# A nanobody against a Nocardia STAS domain protein

Our target is a STAS domain-containing protein from Nocardia, and the sequence we use may be just one domain of it. The site is a patch of helices and their adjoining loops.

Here is the target: MSSSRELPEPSNRSSMRPMDSLSVLVQREDMRSTAICMGEIDCATADQLYSAVIGALIDHTTETVEIDLTGVTFFGAAGLRVLSRLHDTAQRHSKTVTVDRISPAVRRVLAITGLEQLRHTPVRDGRL

And here is the starting binder, a 112-residue nanobody: EVQLVESGGGLVQAGGSLRLSCVASGITFGDDILAWYRQPPGNERDWVATIVGRLPIYADSVKGRFTVSRDNAKNTLYLQMNSLEPEDTATYYCWDYDNQIWGQGTLVTVSS

Here is the predicted structure of the unmutated complex.
Amino acid sequence: MSSSRELPEPSNRSSMRPMDSLSVLVQREDMRSTAICMGEIDCATADQLYSAVIGALIDHTTETVEIDLTGVTFFGAAGLRVLSRLHDTAQRHSKTVTVDRISPAVRRVLAITGLEQLRHTPVRDGRL
Amino acid sequence: EVQLVESGGGLVQAGGSLRLSCVASGITFGDDILAWYRQPPGNERDWVATIVGRLPIYADSVKGRFTVSRDNAKNTLYLQMNSLEPEDTATYYCWDYDNQIWGQGTLVTVSS
């Protein structure tokens, strides 16, 4: 239990509600924010990730949001869709989203789907 | 009951074009992450392209020649293949990542 840091408590998986399985902490530093994610990203928690990053991204002073996925223990198709939506939104606002730091679970999913480009805001190279 | 069915394969001369289709039954693609893979004769399956939402991503070997798209009203994934080369000869498979389902494949043979 992380009672002093606003982190979600470890939970019994047999009775856990999906939203209790992901925490997102946003830290701002000038024109960049970091969204630190811990837990599971699936269809039940993906909207929580999206909302947190969008909240940071639309701040008028923010130019870059980094998403730190090193604490992510599960990453499903819903997570890939959220990353795609976030890059779309960032591009429309002339801002950047990056995912430089990932767990092995996230790395495997990006590799088997061919979607490693979702780790960085797409550059104009014919892929978009 | 749940199936992905590829079609549109066949024999084509180098430099030619083919359009592959993958139709789902028993499920609705919706916003599923969909991909094309291919298996050249005697080799393992290779990734060709993936589409997530509206974002297509391609293997380096097919960039600029192949286009992946989806039509959710028809529950269909497409692969437009242009400027085909003999090295593109393979059985092409549709893959629905969300449901972990593969199609049965459609053979593409590119003659020189």

We number sequentially along each chain, without an antibody numbering scheme. Every structure and binding effect you will see is a computational prediction, not a laboratory measurement.

The site has two stretches, target Phe75 to Ser84 and Val109 to Leu118. Along the first, the binder's Asp31 in CDR1 and Asp98 in CDR3 form salt bridges with target Arg81, while its Ile33 and Tyr97 rest against Ala77 and Leu80. Along the second, the binder's Tyr37 and Thr50 hydrogen-bond to the backbone of target Ile112 and Thr113.

Each mutant is built on the current lead and compared with it, beginning with this design.

## D98Y

D98Y, in CDR3, is predicted to bind far worse. The binder's Asp98 pairs with target Arg81, and tyrosine replaces that small negative group with a large neutral ring. No reliable pose emerges, so we can only infer that the salt bridge is missed.

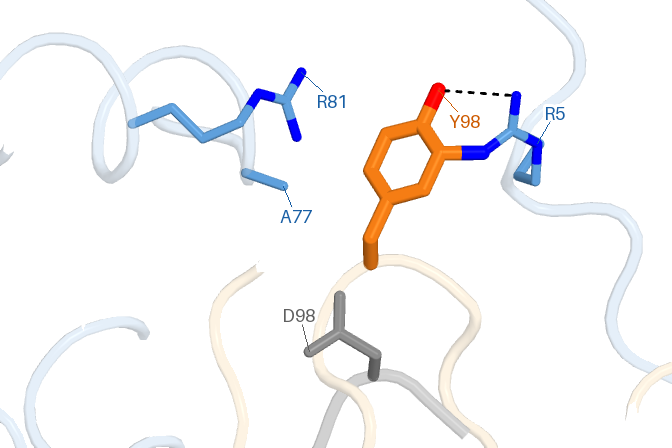
D98Y near target Arg5, Ala77 and Arg81, with the old side chain gray, the new one orange and target residues blue. These views use one predicted model apiece and draw its polar contacts as dashes; the description keeps to bonds found in a majority of the models.

## V52T

Moving to CDR2, V52T scores below the current lead. The binder's Val52 nestles against target Arg81, Ser84 and Leu115. Threonine has nearly the same shape but swaps a methyl for a hydroxyl. The mutant's placement is uncertain, but a polar group may be unwelcome beside Leu115.

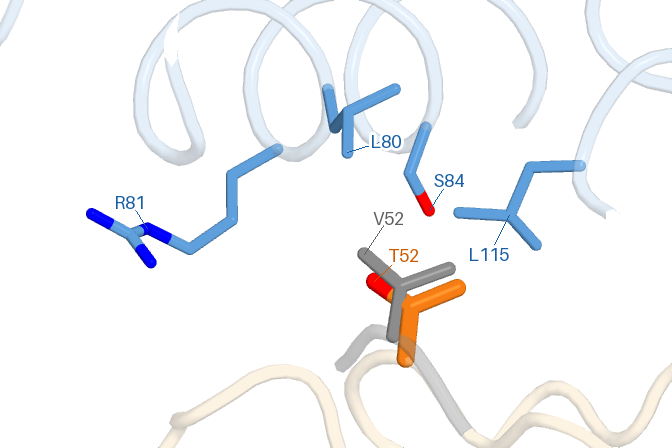
V52T with target Leu80, Arg81, Ser84 and Leu115.

## D32R

D32R is predicted to impair binding. The binder's Asp32, in CDR1, only grazes target Arg81, and the mutant has no dependable pose. Direct contacts explain little here, though turning a negative charge positive near an arginine could plausibly repel it.

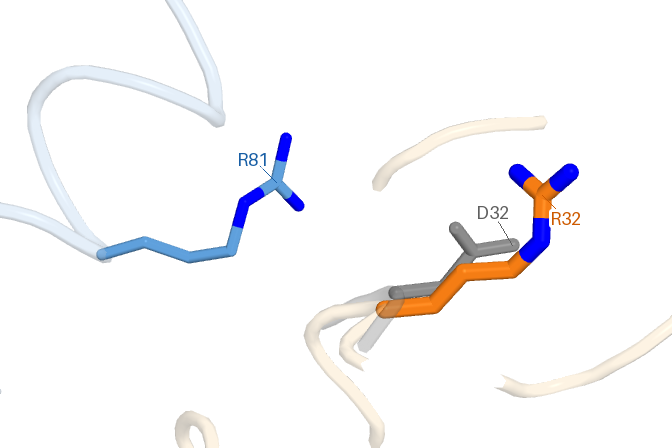
D32R beside target Arg81.

## I57S

I57S, in CDR2, is predicted to bind better. The binder's Ile57 leans on target Leu115 and Gln117. Serine gives up Leu115, still touches Gln117, and adds a hydrogen bond to the backbone of Gly114.

Nearby, the backbones of binder Val52 and Pro56 gain hydrogen bonds to target Ser84 and Gln117, respectively, while Asp31 loses its backbone bond to Arg81. A small polar side chain seems to let CDR2 settle against the target. This mutant becomes the current lead.

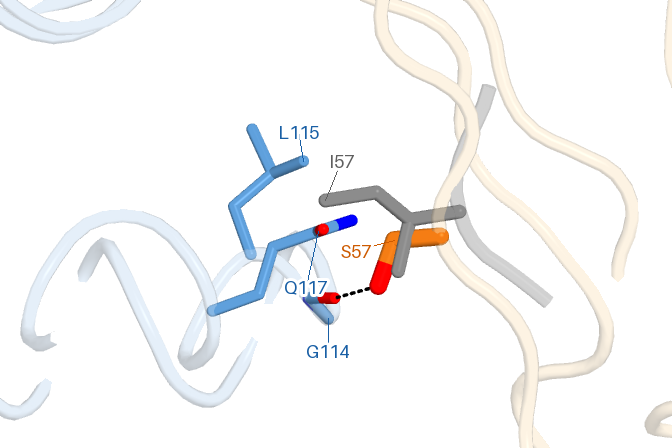
I57S with target Gly114, Leu115 and Gln117.

## T50I

T50I scores far below that lead. The binder's Thr50, in CDR2, does two jobs: it hydrogen-bonds to the backbone of target Thr113 and touches Leu115. Isoleucine is also branched, but it has no hydroxyl. We get no trustworthy pose, and the missing bond is a likely cause.

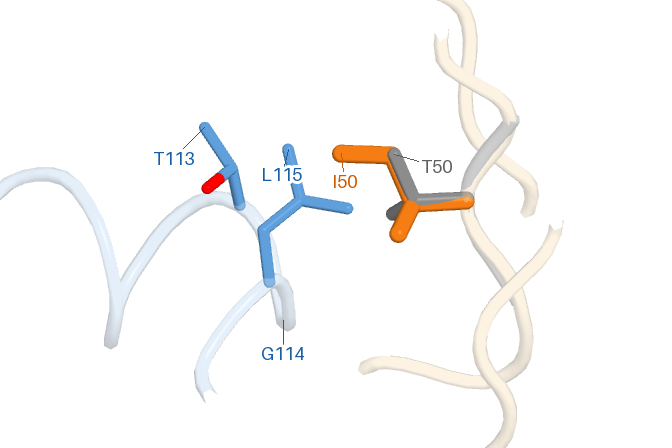
T50I laid onto the earlier design's pose, with target Thr113, Gly114 and Leu115.

## L55I

L55I is predicted to be strongly deleterious. In the current lead, the binder's Leu55 lies against target Gln117 and Leu118. Isoleucine is just as large and hydrophobic, but it branches closer to the backbone, which may spoil the fit or the shape of CDR2. Without a reliable pose, we cannot tell which.

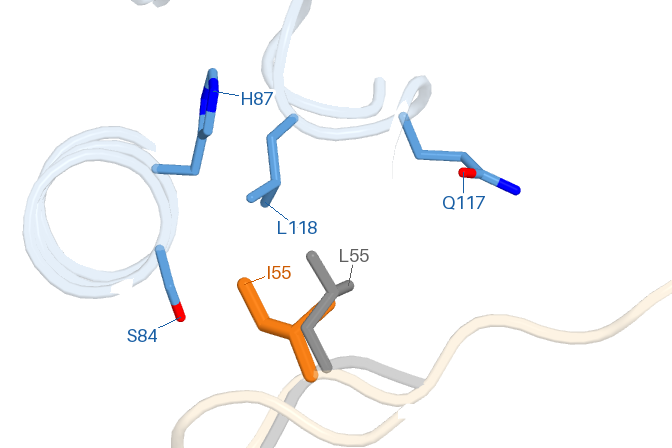
L55I with target Ser84, His87, Gln117 and Leu118.

## V52Y

With V52Y, the nanobody is predicted to bind much worse. Its Val52 sits among target Arg81, Ser84 and Leu115, now with that backbone bond to Ser84 as well. The mutant cannot be placed with confidence. Tyrosine brings a hydroxyl, as threonine does, and its rigid ring may also be too big for the space.

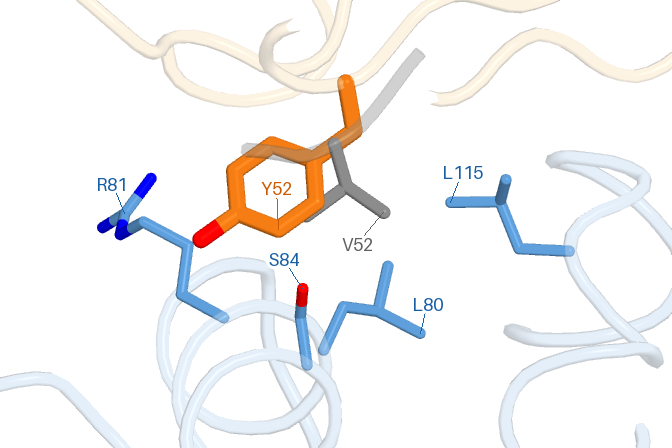
V52Y with target Leu80, Arg81, Ser84 and Leu115.

## T50M

T50M is predicted to impair binding severely, and its pose is unresolved. Methionine is flexible and could in principle reach target Leu115, but it cannot replace the hydrogen bond from binder Thr50 to Thr113. Both substitutions here add bulk and remove the hydroxyl, which suggests that the position needs something small and polar.

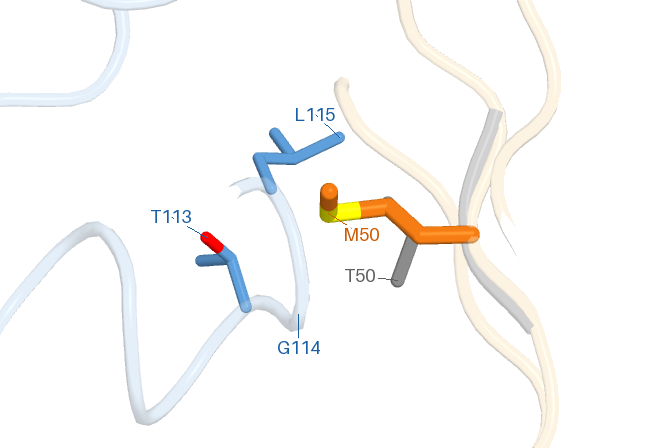
T50M laid onto the earlier design's pose, with target Thr113, Gly114 and Leu115.

## D31K

In CDR1, D31K scores far below the current lead. The binder's Asp31 lies against target Arg81 and forms a salt bridge with it. Lysine would turn that attraction into repulsion, a reasonable explanation, although we have no firm pose to check it against.

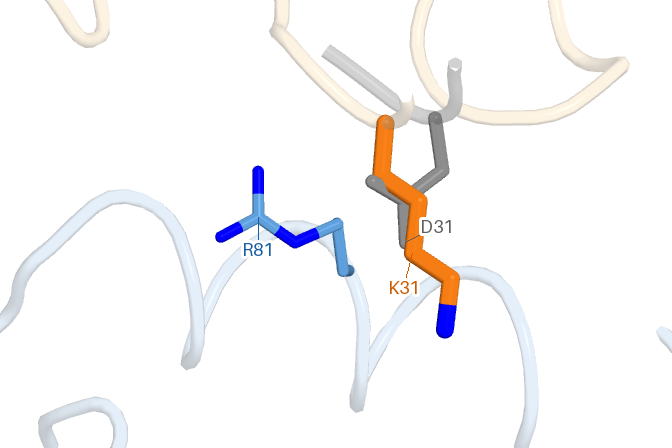
D31K beside target Arg81.

## D31W

D31W is predicted to be highly deleterious. Tryptophan can stack on arginine, so you might expect it to stand in for binder Asp31 at target Arg81, yet no convincing pose appears. Lysine and tryptophan both remove the negative charge, and that is probably what this position needs.

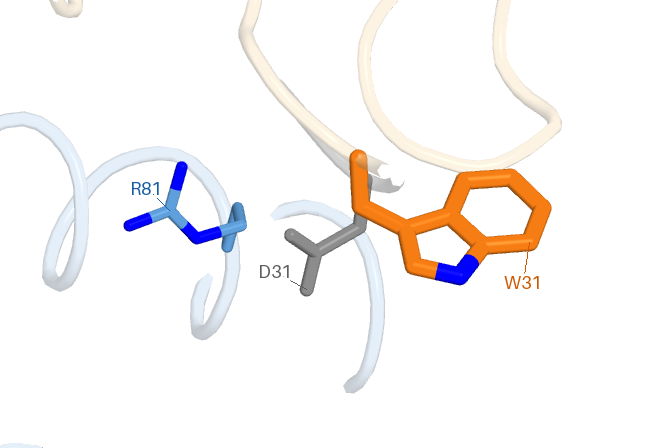
D31W beside target Arg81.

## R54Y

R54Y, in CDR2, is predicted to bind worse. The binder's Arg54 has mixed surroundings, with a salt bridge to target Asp88 but also the like charge of Arg92 close by. Tyrosine removes both and makes no lasting contact of its own. Apparently the attraction is worth more than the repulsion costs.

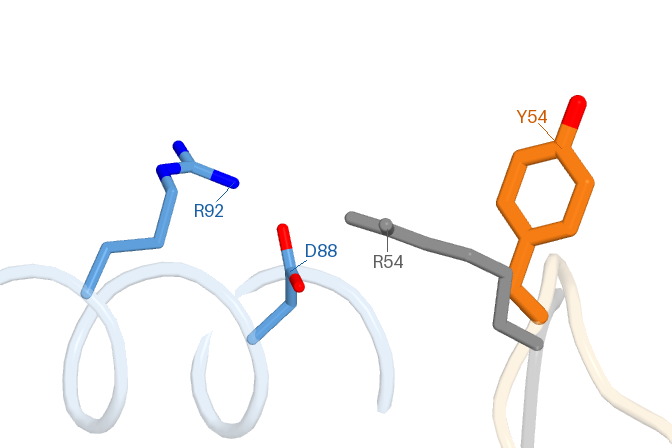
R54Y with target Asp88 and Arg92.

## P56T

P56T is predicted to improve binding substantially. Before and after, the backbone of binder residue 56 hydrogen-bonds to target Gln117, and the neighboring Ser57 actually loses its side-by-side contact with that residue. So the contacts do not explain the gain. Perhaps removing proline's ring lets CDR2 take a more comfortable shape. We carry P56T forward alongside I57S.

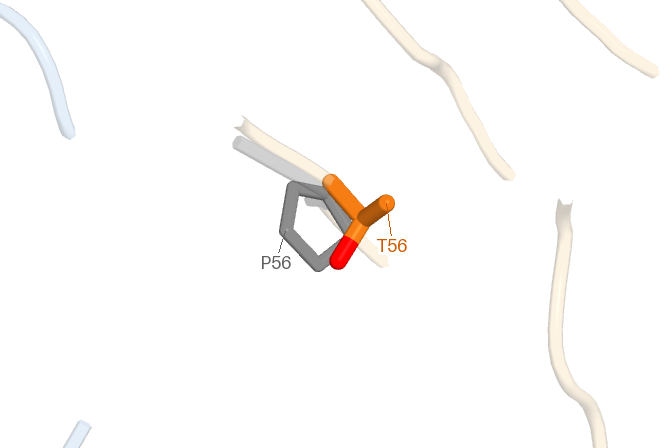
A close-up of P56T, with no target residue near enough to be drawn.

## V52L

V52L is predicted to be beneficial. Leucine keeps the contacts that binder Val52 makes with target Arg81, Ser84 and Leu115, and it reaches Leu80 too. Elsewhere in the binder, Asp31 regains its backbone bond to Arg81, and Arg54 is no longer close to target Arg92.

Taken with threonine and tyrosine, this suggests a space that suits a purely aliphatic side chain, with room for one more carbon than valine has. The current lead is now I57S+P56T+V52L.

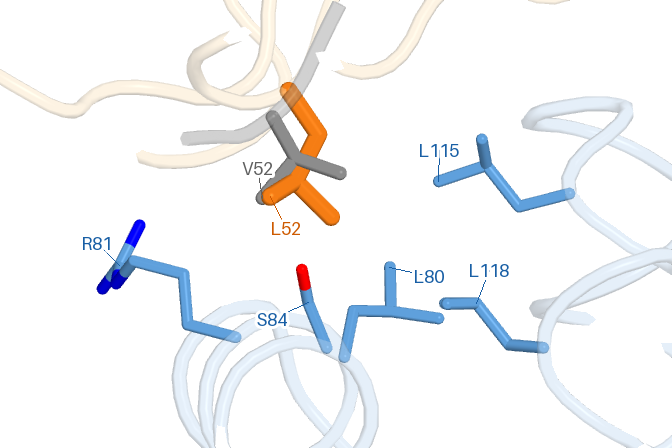
V52L with target Leu80, Arg81, Ser84, Leu115 and Leu118.

## D98E

D98E scores below the current lead. The binder's Asp98 now touches target Ala77 as well as pairing with Arg81. Glutamate keeps the salt bridge but loses Ala77, while binder Leu52 loses contact with Arg81 and Tyr97 with Val109. The charge is unchanged, so the extra length probably disturbs the fit.

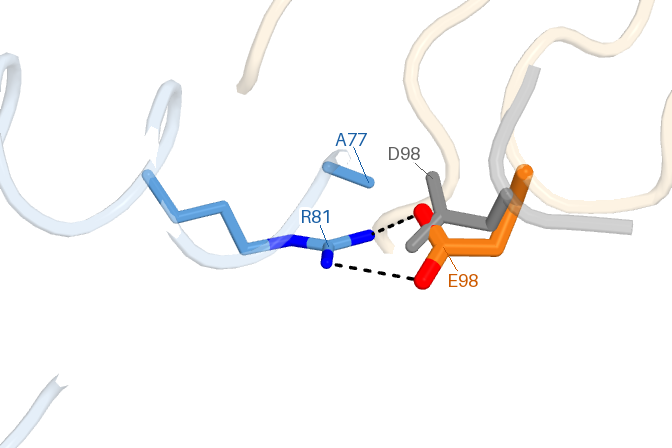
D98E with target Ala77 and Arg81.

## D98H

D98H is predicted to bind far worse. Histidine keeps the contact with target Ala77 but loses the salt bridge to Arg81. The pose shifts, and the binder's framework Trp47 comes away from target Thr113. Tyrosine and histidine both cost more than glutamate, which suggests that charge matters most here, and length after that.

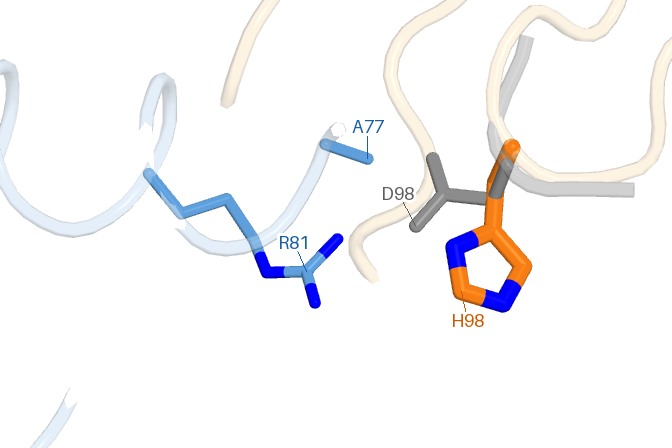
D98H with target Ala77 and Arg81.

## I33F

I33F is predicted to impair binding sharply. The binder's Ile33, in CDR1, fits against target Ala77 and Leu80. Phenylalanine is still hydrophobic, but its broad ring may crowd the middle of the interface. That remains an inference, since the mutant has no credible pose.

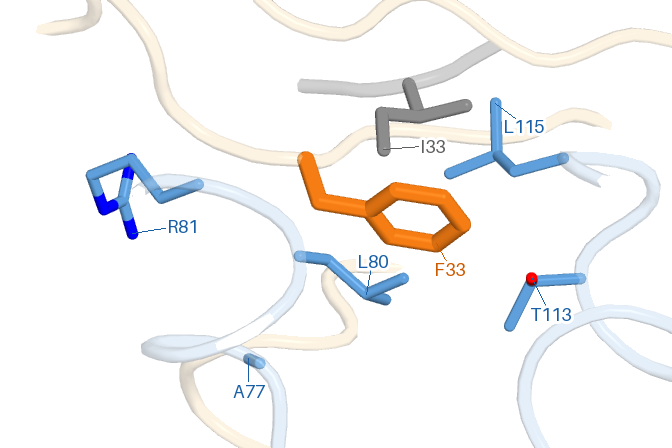
I33F with target Ala77, Leu80, Arg81, Thr113 and Leu115.

## I57S+P56T+V52L

Our best design overall carries three substitutions, all in CDR2. It is predicted to bind far better than the starting nanobody, and its interface is modelled with confidence.

Here is its sequence: EVQLVESGGGLVQAGGSLRLSCVASGITFGDDILAWYRQPPGNERDWVATILGRLTSYADSVKGRFTVSRDNAKNTLYLQMNSLEPEDTATYYCWDYDNQIWGQGTLVTVSS

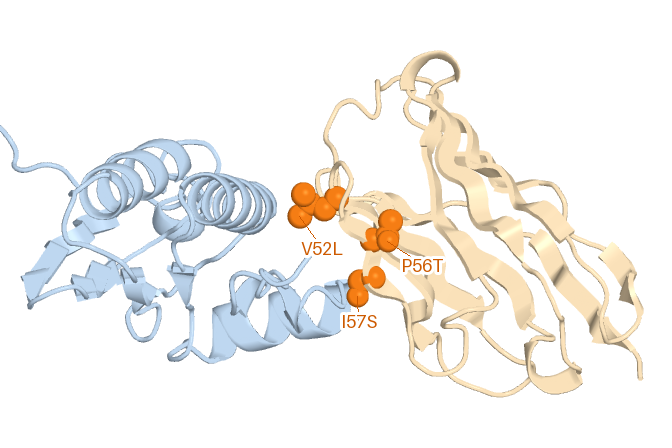
The final complex, with the target pale blue, the binder pale orange and the V52L, P56T and I57S side chains as orange spheres.

## What this target wants

First, the predictions favor negative charge around target Arg81, supplied by the binder's Asp31 and the short side chain of Asp98. They also favor keeping binder Asp32 over arginine, and keeping Arg54 as a partner for target Asp88.

Second, they favor closely fitted aliphatic side chains on the binder: Ile33 against target Ala77 and Leu80, Leu52 between Leu80 and Leu115, and Leu55 against Gln117 and Leu118. The binder's Trp47, Trp95 and Tyr97 cover the surface around target Ile112 and Thr113, though none of our mutants tests them.

Third, they favor small hydroxyl side chains facing the target's backbone, with binder Thr50 bonding to Thr113 and Ser57 to Gly114. At binder position 56, threonine is preferred to proline, for reasons the contacts leave open.

As for what to avoid, the predictions argue against positive or neutral replacements for the salt-bridging aspartates, aromatic rings at binder positions 33 and 52, and larger nonpolar residues at 50. Be wary of conservative substitutions too, since V52T, L55I and D98E are all predicted to impair binding.